Designing a minibinder against a Pseudomonas aeruginosa antitoxin

The surface covered by the binder is made of short helical stretches and neighboring loops, where aromatic and aliphatic side chains lie among charged ones. It belongs to an MbcA/ParS/Xre antitoxin family protein from Pseudomonas aeruginosa, and the binder is a helical miniprotein of 94 residues. Every structure here, and every gain, loss or tie, is a computed estimate rather than a measurement.

Target sequence: MSDLKQIKIIHELIQILGLPSEASEALEFSLWLFGNNVDATLRWLQEPARGLGHKKPVDLLMTEEGRKQVILLINRIEYGVGL

Starting binder: QKSKLSDEEKEKILKFIIDIADKFKNDEAIDFIIDILAVIKHTISSKSSIKFLKRIYSKILKFISKFGKKNKKNKKKLNILPIFFSLFSYIFSQ

The two are predicted to dock like this:
């Protein structure tokens, strides 16, 4: 996926989900988690996750601390860290 | 005794496993398994490539293997891990 196409996708996700522009990094990690599958990413962002205290990733992306928590969870899933 | 599961059937089984695991709240290892299974569920429902699914499957197999070793020392967790391992292996042996 080209950088321009990914930037457009991230911008659209920000608009669709009503997120601040600061969420772009966490959205990049979210797309990475799903191999740039936008539909899977969008579905996952809206489902409560156990590692996020049963909060939805999309709700956590509203704050700096929540964005850090989402990125941390994604890295734990990708690298198996934390067990 | 080979059976072939559709992607839809795999999603239903994963949802069932996630619903059962929900009973074990506040268990960090179970919570992590649930979060990995949720990623697989959305990957299947969105028809992502088989290469991506195999990568995630490998991570879960490694995790389950480590968790099984710990389970010899924790009998409470032993009751659920064989079920998860059996169902997960069945899903990805198809």
């Amino acid at each position: 996926m080209s950088d321009l196409k990914q930037i457009k996708i991230i911008h659209e996700l920000i608009q669709i989900l009503g997120l601040p522009s600061e969420a772009s990094e966490a959205l990049e990690f979210s797309l990475w988690l799903f191999g740039n599958n936008v539909d899977a990413t969008l579905r996952w962002l809206q489902e409560p996750a156990r590692g996020l205290g049963h909060k939805k990733p999309v709700d956590l992306l509203m704050t700096e601390e929540g964005r850090k928590q989402v990125i941390l969870l994604i890295n734990r899933i990708e690298y198996g860290v934390g067990l | 005794q080979k059976s072939k599961l559709s992607d839809e059937e795999k999603e239903k089984i994963l949802k069932f496993i996630i619903d059962i695991a929900d009973k074990f709240k506040n268990d960090e290892a179970i919570d992590f398994i649930i979060d990995i299974l949720a990623v697989i569920k959305h990957t299947i429902s969105s028809k992502s490539s088989i290469k991506f699914l195999k990568r995630i499957y490998s991570k879960i197999l490694k995790f389950i293997s480590k968790f099984g070793k710990k389970n010899k020392k924790n009998k409470k967790k032993l009751n659920i891990l064989p079920i998860f391992f059996s169902l997960f292996s069945y899903i990805f042996s198809q």

Each step makes one mutation in the template, meaning the best binder so far. A mutation is carried forward only if it improves on that template.

Step 1. Q: What happens when Lys59, in the binder's third helix, is changed to Leu? A: The mutation is predicted to impair binding. Lysine lies against the target's Glu78, forming a salt bridge with its side chain and a hydrogen bond with its backbone. Leucine only grazes Glu78 and the adjacent Ile77, and the loss of those polar interactions is the likely cost.

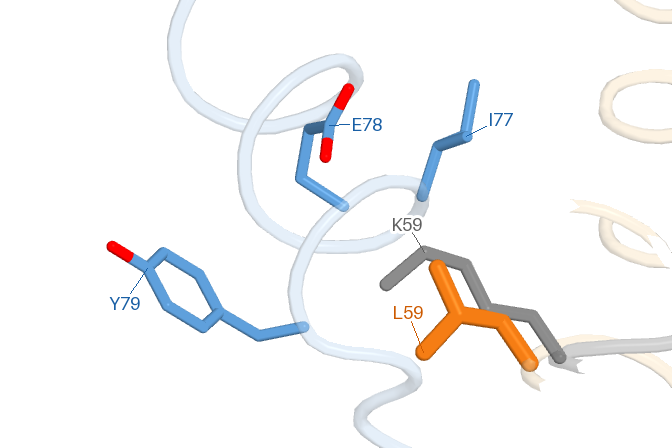
Lys59 to Leu near Ile77, Glu78 and Tyr79, with the old side chain in gray, the new one in orange and target residues in blue. These views use one predicted model apiece and draw its polar contacts as dashes; the description keeps to bonds found in a majority of the models.

Step 2. Q: How does Asp35 to Val, in the second helix, fare? A: It is strongly disfavored by the calculation. Aspartate hydrogen bonds to the target backbone at Arg50 and Gly51 and rests against Arg50 and Leu73. The variant cannot be placed reliably, so its contacts are unknown, but a valine side chain has no way to accept hydrogen bonds from that loop.

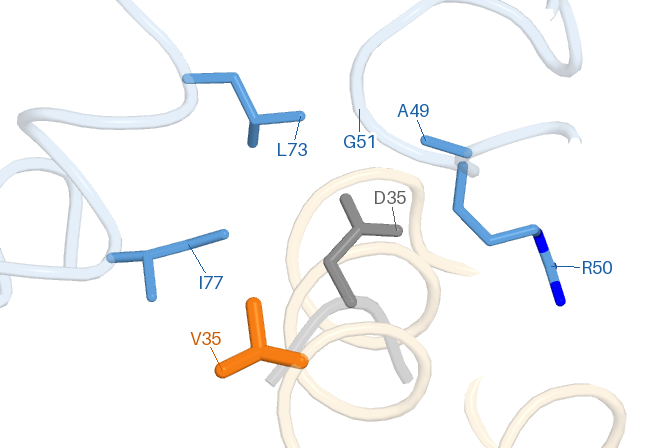
Asp35 to Val, overlaid on the earlier design's pose, with target residues Ala49, Arg50, Gly51, Leu73 and Ile77.

Step 3. Q: And Ile34 to Thr, one position earlier? A: This variant is predicted to bind far more weakly, and its position on the target is uncertain. Isoleucine lies against the target's Arg50, whose long side chain offers nonpolar surface as well as charge. The smaller, more polar threonine presumably supports it less well.

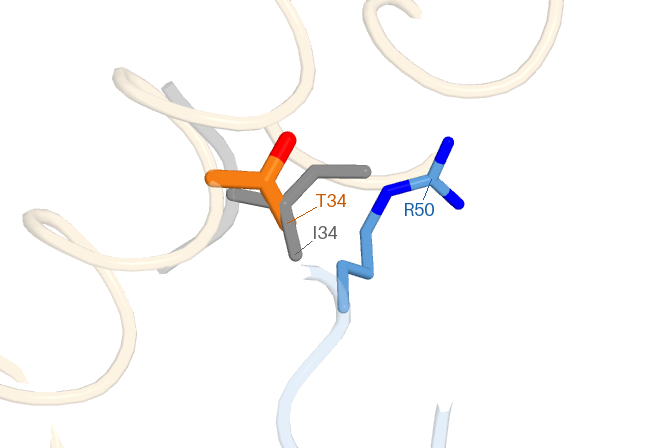
Ile34 to Thr beside the target's Arg50.

Step 4. Q: What does Phe63 to Tyr do in the third helix? A: Predicted binding is essentially unchanged. Phenylalanine touches the target's Leu83, whereas tyrosine sits against Gly80 and hydrogen bonds to the backbone of Ile77 and Gly80. New hydrogen bonds need not bring a net gain, perhaps because they replace both a nonpolar contact and bonds to water.

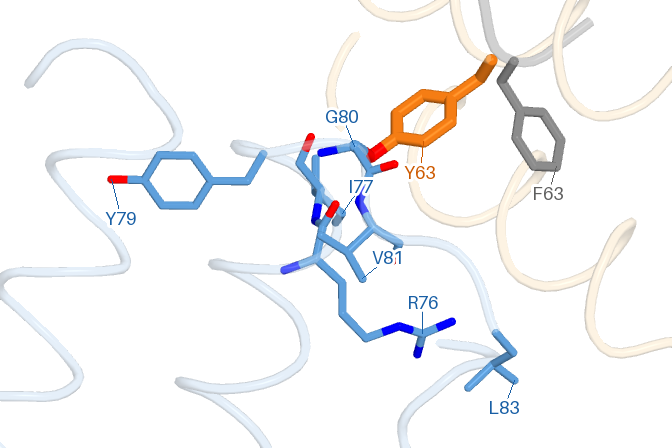
Phe63 to Tyr with target residues including Ile77, Gly80 and Leu83.

Step 5. Q: What follows from changing His42 to Asn in the second helix? A: The calculation disfavors it heavily and finds no dependable bound arrangement. Histidine nestles against the target's Arg43 and Trp44 and hydrogen bonds to Glu47. Asparagine is also polar, but it may be too short to fill the same space.

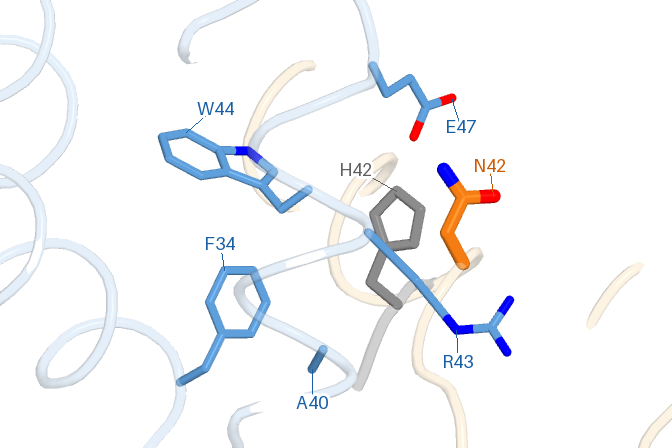
His42 to Asn, overlaid on the earlier design's pose, near target residues Arg43, Trp44 and Glu47.

Step 6. Q: What is the effect of Val39 to Ala, midway along the second helix? A: A large loss of binding is predicted. Valine meets a hydrophobic patch formed by the target's Leu33, Phe34 and Ile77. The variant's placement is too uncertain to read, though removing two methyl groups would plausibly leave this patch poorly filled.

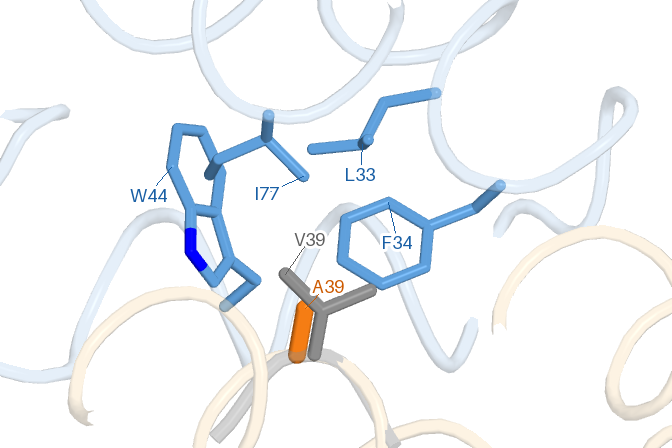
Val39 to Ala facing the target's Leu33, Phe34, Trp44 and Ile77.

Step 7. Q: Does Phe24 to Val, in the first helix, make a difference? A: Yes, the variant is predicted to bind more weakly. Phenylalanine only brushes the target's Arg50, and valine makes no consistent contact. So small a change at the interface hardly explains the result; the ring may instead help hold the binder's own helices together.

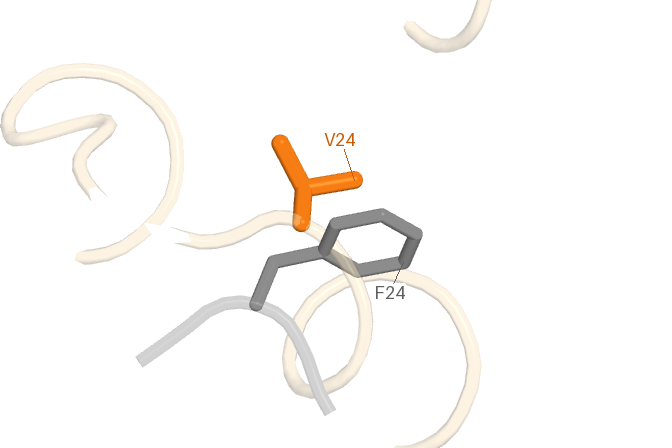
Phe24 to Val, with no target residue close enough to be drawn.

Step 8. Q: How does the binder respond to Thr43 to Ala in the second helix? A: The mutation is predicted to improve binding, and it enters the template. Threonine just touches the target's Phe34, and alanine lightly touches Phe34 and Ala40. Elsewhere, the binder's His42 gains packing against the target's Glu47, while its Val39 and Phe63 lose packing against Ile77 and Leu83, respectively. These shifts offer no clear explanation, but alanine is small and favors helices, so it may let this one seat more comfortably.

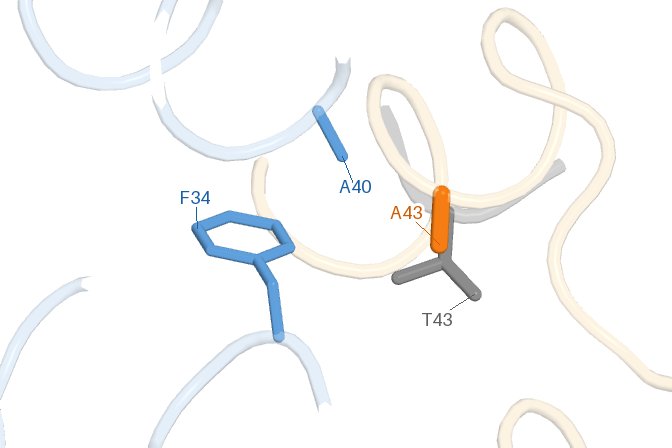
Thr43 to Ala near the target's Phe34 and Ala40.

Step 9. Q: With Ala43 in place, what comes of Asp31 to Met, early in the second helix? A: It is disfavored by the calculation. Aspartate both lies against the target's Arg50 and forms a salt bridge with it, while methionine keeps only the packing. The lost charge pair is an obvious suspect, but one substitution cannot separate it from the cost of adding a long, flexible side chain.

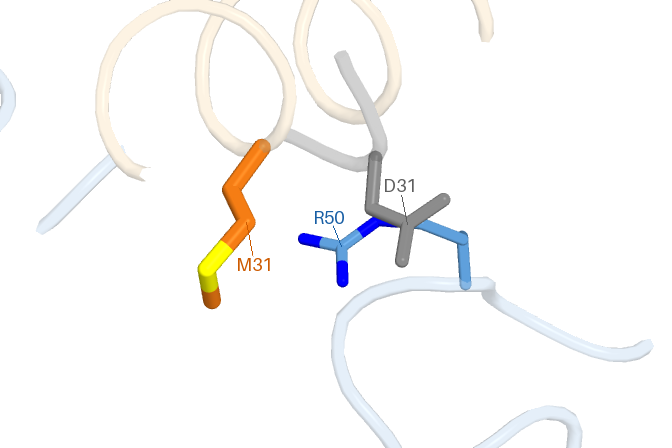
Asp31 to Met beside the target's Arg50.

Step 10. Q: What about Glu28 to Asp, in the loop before the second helix? A: The calculation rates the two about equally. Glutamate reaches the target's Leu83, and the shorter aspartate makes no lasting contact. That touch between an acidic side chain and a hydrophobic one apparently contributes little.

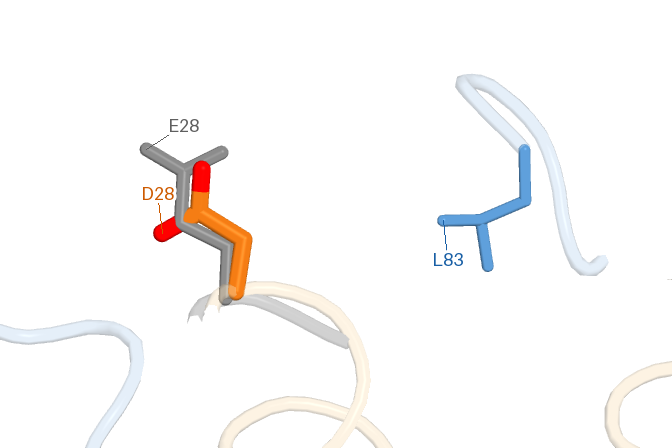
Glu28 to Asp near the target's Leu83.

Step 11. Q: Where does Ile36 to Phe, in the second helix, leave the design? A: Predicted binding stays about level. Both side chains rest on the target's Ile77, and the ring picks up no further partner. The position seems to have room for a larger hydrophobic group without rewarding it.

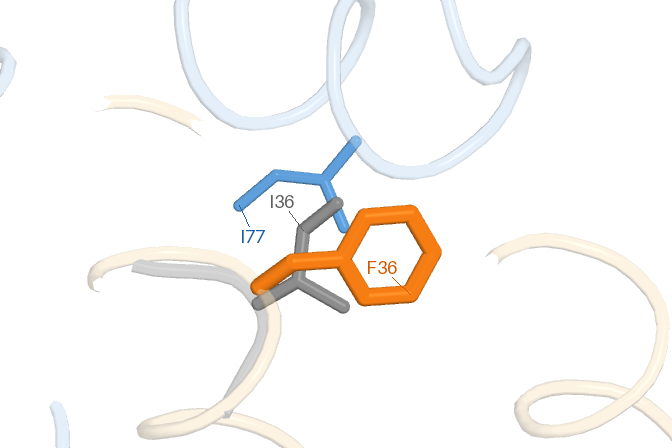
Ile36 to Phe against the target's Ile77.

Step 12. Q: What if Asp31 is changed to Asn? A: The effect on predicted binding is neutral. Asparagine still lies against the target's Arg50 and replaces the salt bridge with a hydrogen bond. A negative charge therefore seems dispensable here, which weakens the obvious explanation for step 9.

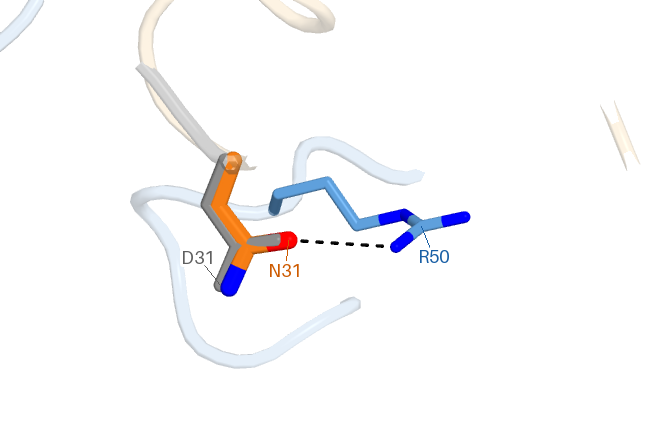
Asp31 to Asn beside the target's Arg50.

Step 13. Q: How does Lys59 to Leu behave in the template that carries Ala43? A: It is predicted to impair binding severely. Leucine packs against the target's Glu78 this time, but provides neither the salt bridge nor the backbone hydrogen bond. The binder's Asp22 also loses its salt bridge to the target's Arg50. Together with step 1, this suggests that nonpolar contact cannot stand in for lysine's charged tip.

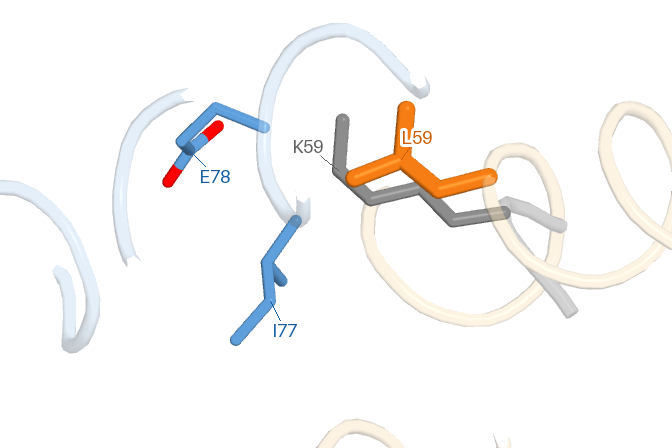
Lys59 to Leu near the target's Ile77 and Glu78.

Step 14. Q: What is the result of Phe52 to His in the third helix? A: Weaker binding is predicted. Phenylalanine covers the target's Leu33 and Phe34. Histidine stays on Phe34 but trades its packing against Leu33 for a hydrogen bond to that residue's backbone. The hydrophobic patch probably suits a fully nonpolar ring better.

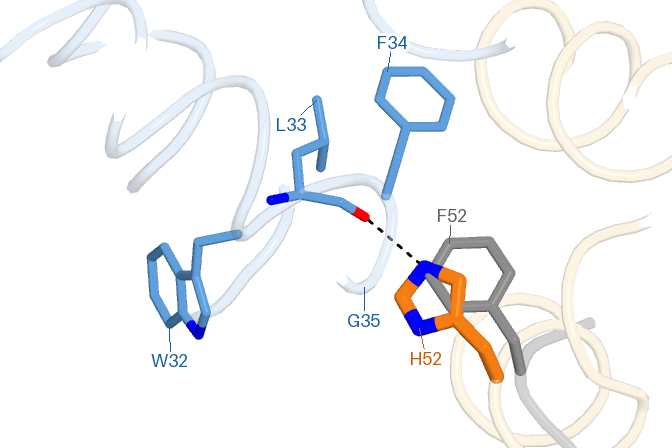
Phe52 to His with the target's Trp32, Leu33, Phe34 and Gly35.

Step 15. Q: How does Asp31 to Val compare with the template? A: It is neither favored nor disfavored by the calculation. Valine packs against the target's Arg50 with no polar bond. Nearby, the binder's Phe32 gains contact with the target's Gly80, and its Asp35 stops packing against Arg50. Since Asp, Asn and Val perform alike and Met falls behind, compactness appears to matter more than charge at position 31.

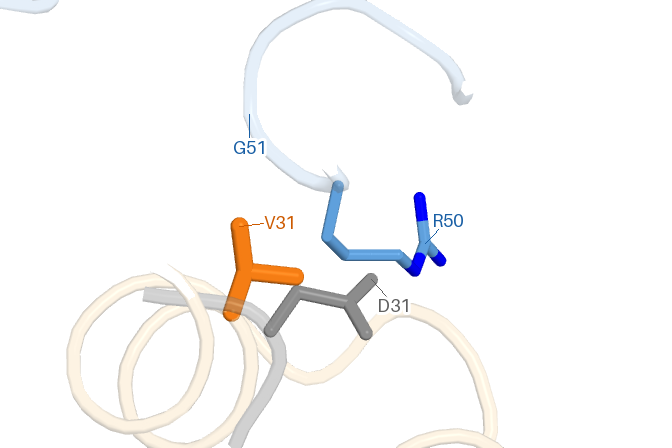
Asp31 to Val near the target's Arg50 and Gly51.

Step 16. Q: What does Val39 to Ala do now that position 43 is also alanine? A: The variant is predicted to bind much more weakly. In this template valine contacts the target's Leu33 and Phe34, while alanine reaches only Phe34. The binder's His42 loses its own contact with Phe34 too. As in step 6, alanine seems too small for the hydrophobic patch.

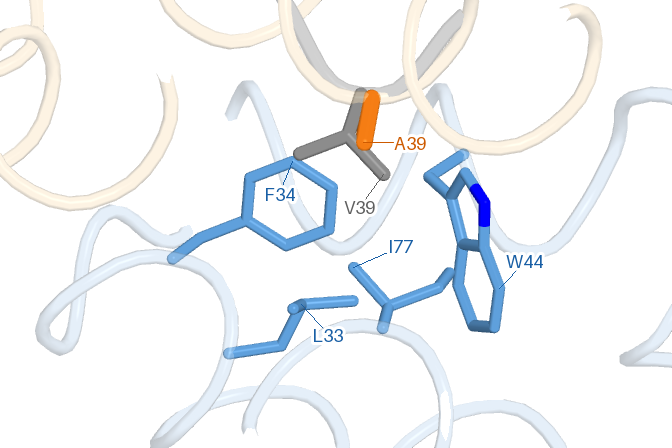
Val39 to Ala opposite the target's Leu33, Phe34, Trp44 and Ile77.

Step 17. Q: What happens with His42 to Gln? A: The calculation favors it, and Gln42 joins Ala43 in the template. Glutamine keeps histidine's packing against the target's Phe34, Arg43 and Trp44, but gives up both the packing and the hydrogen bond with Glu47. In the first helix, the backbones of the binder's Ala21 and Phe24 gain hydrogen bonds to the target's Arg50, while Asp22 loses its salt bridge there. Glutamine is one methylene longer than the asparagine of step 5, so reach seems more important than the bond to Glu47. The rearrangement around Arg50 may also help.

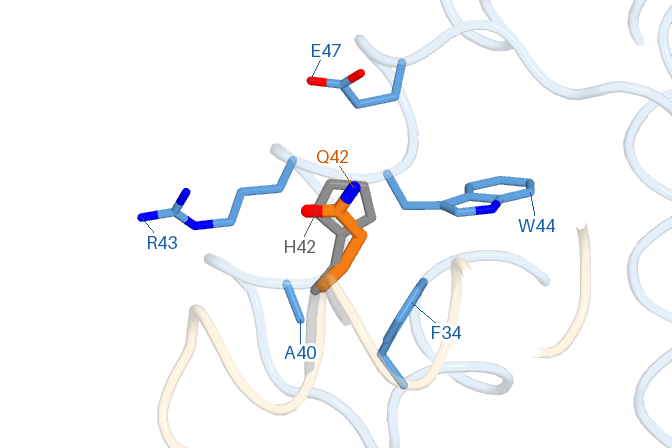
His42 to Gln among the target's Phe34, Ala40, Arg43, Trp44 and Glu47.

Step 18. Q: How does Ile34 to His fare alongside Gln42 and Ala43? A: A steep drop in binding is predicted. Histidine still lies against the target's Arg50, but the backbone of the binder's Phe24 loses its hydrogen bond to that arginine. With threonine also faring badly, isoleucine's nonpolar bulk and shape probably help hold Arg50 in position.

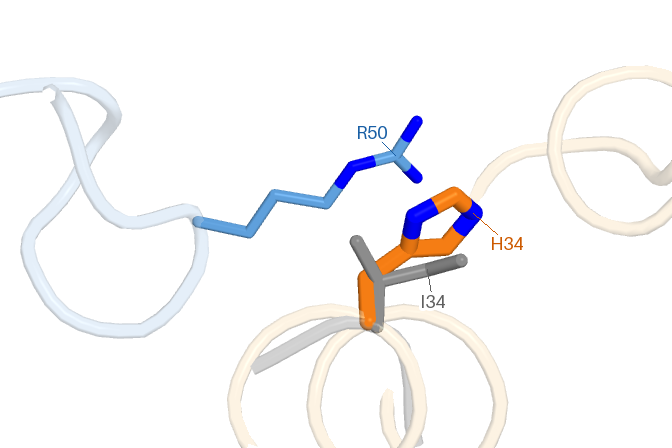
Ile34 to His beside the target's Arg50.

The best design overall is that of step 17, carrying Thr43 to Ala and His42 to Gln. It is predicted to bind much more tightly than the starting binder, and its interface is modelled with confidence.

Final binder: QKSKLSDEEKEKILKFIIDIADKFKNDEAIDFIIDILAVIKQAISSKSSIKFLKRIYSKILKFISKFGKKNKKNKKKLNILPIFFSLFSYIFSQ

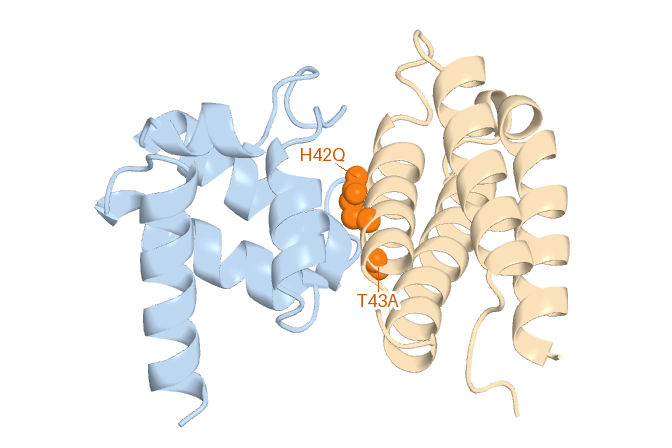
The final complex, with the target in pale blue, the binder in pale orange and the side chains that differ from the start as orange spheres.

What, then, does this target want? The predictions favor a binder whose second helix carries most of the interface. Around the target's Arg50 and Gly51, they favor Asp35 to hydrogen bond with the loop backbone and a hydrophobic Ile34 against the arginine, with a compact residue, charged or not, at position 31. On the patch formed by the target's Leu33, Phe34 and Ile77, they favor the nonpolar bulk of Val39 and Phe52. Beside it, position 42 does best with glutamine reaching the target's Arg43 and Trp44, and position 43 with a small alanine. Lys59 supplies the positive charge that suits the target's Glu78.

Binder positions 28, 36 and 63 tolerate the conservative mutations tried. The calculations argue against shortening the side chains at 24, 39 or 42, putting polar residues at 34 or 52, placing a long methionine at 31, or replacing Asp35 or Lys59 with nonpolar residues.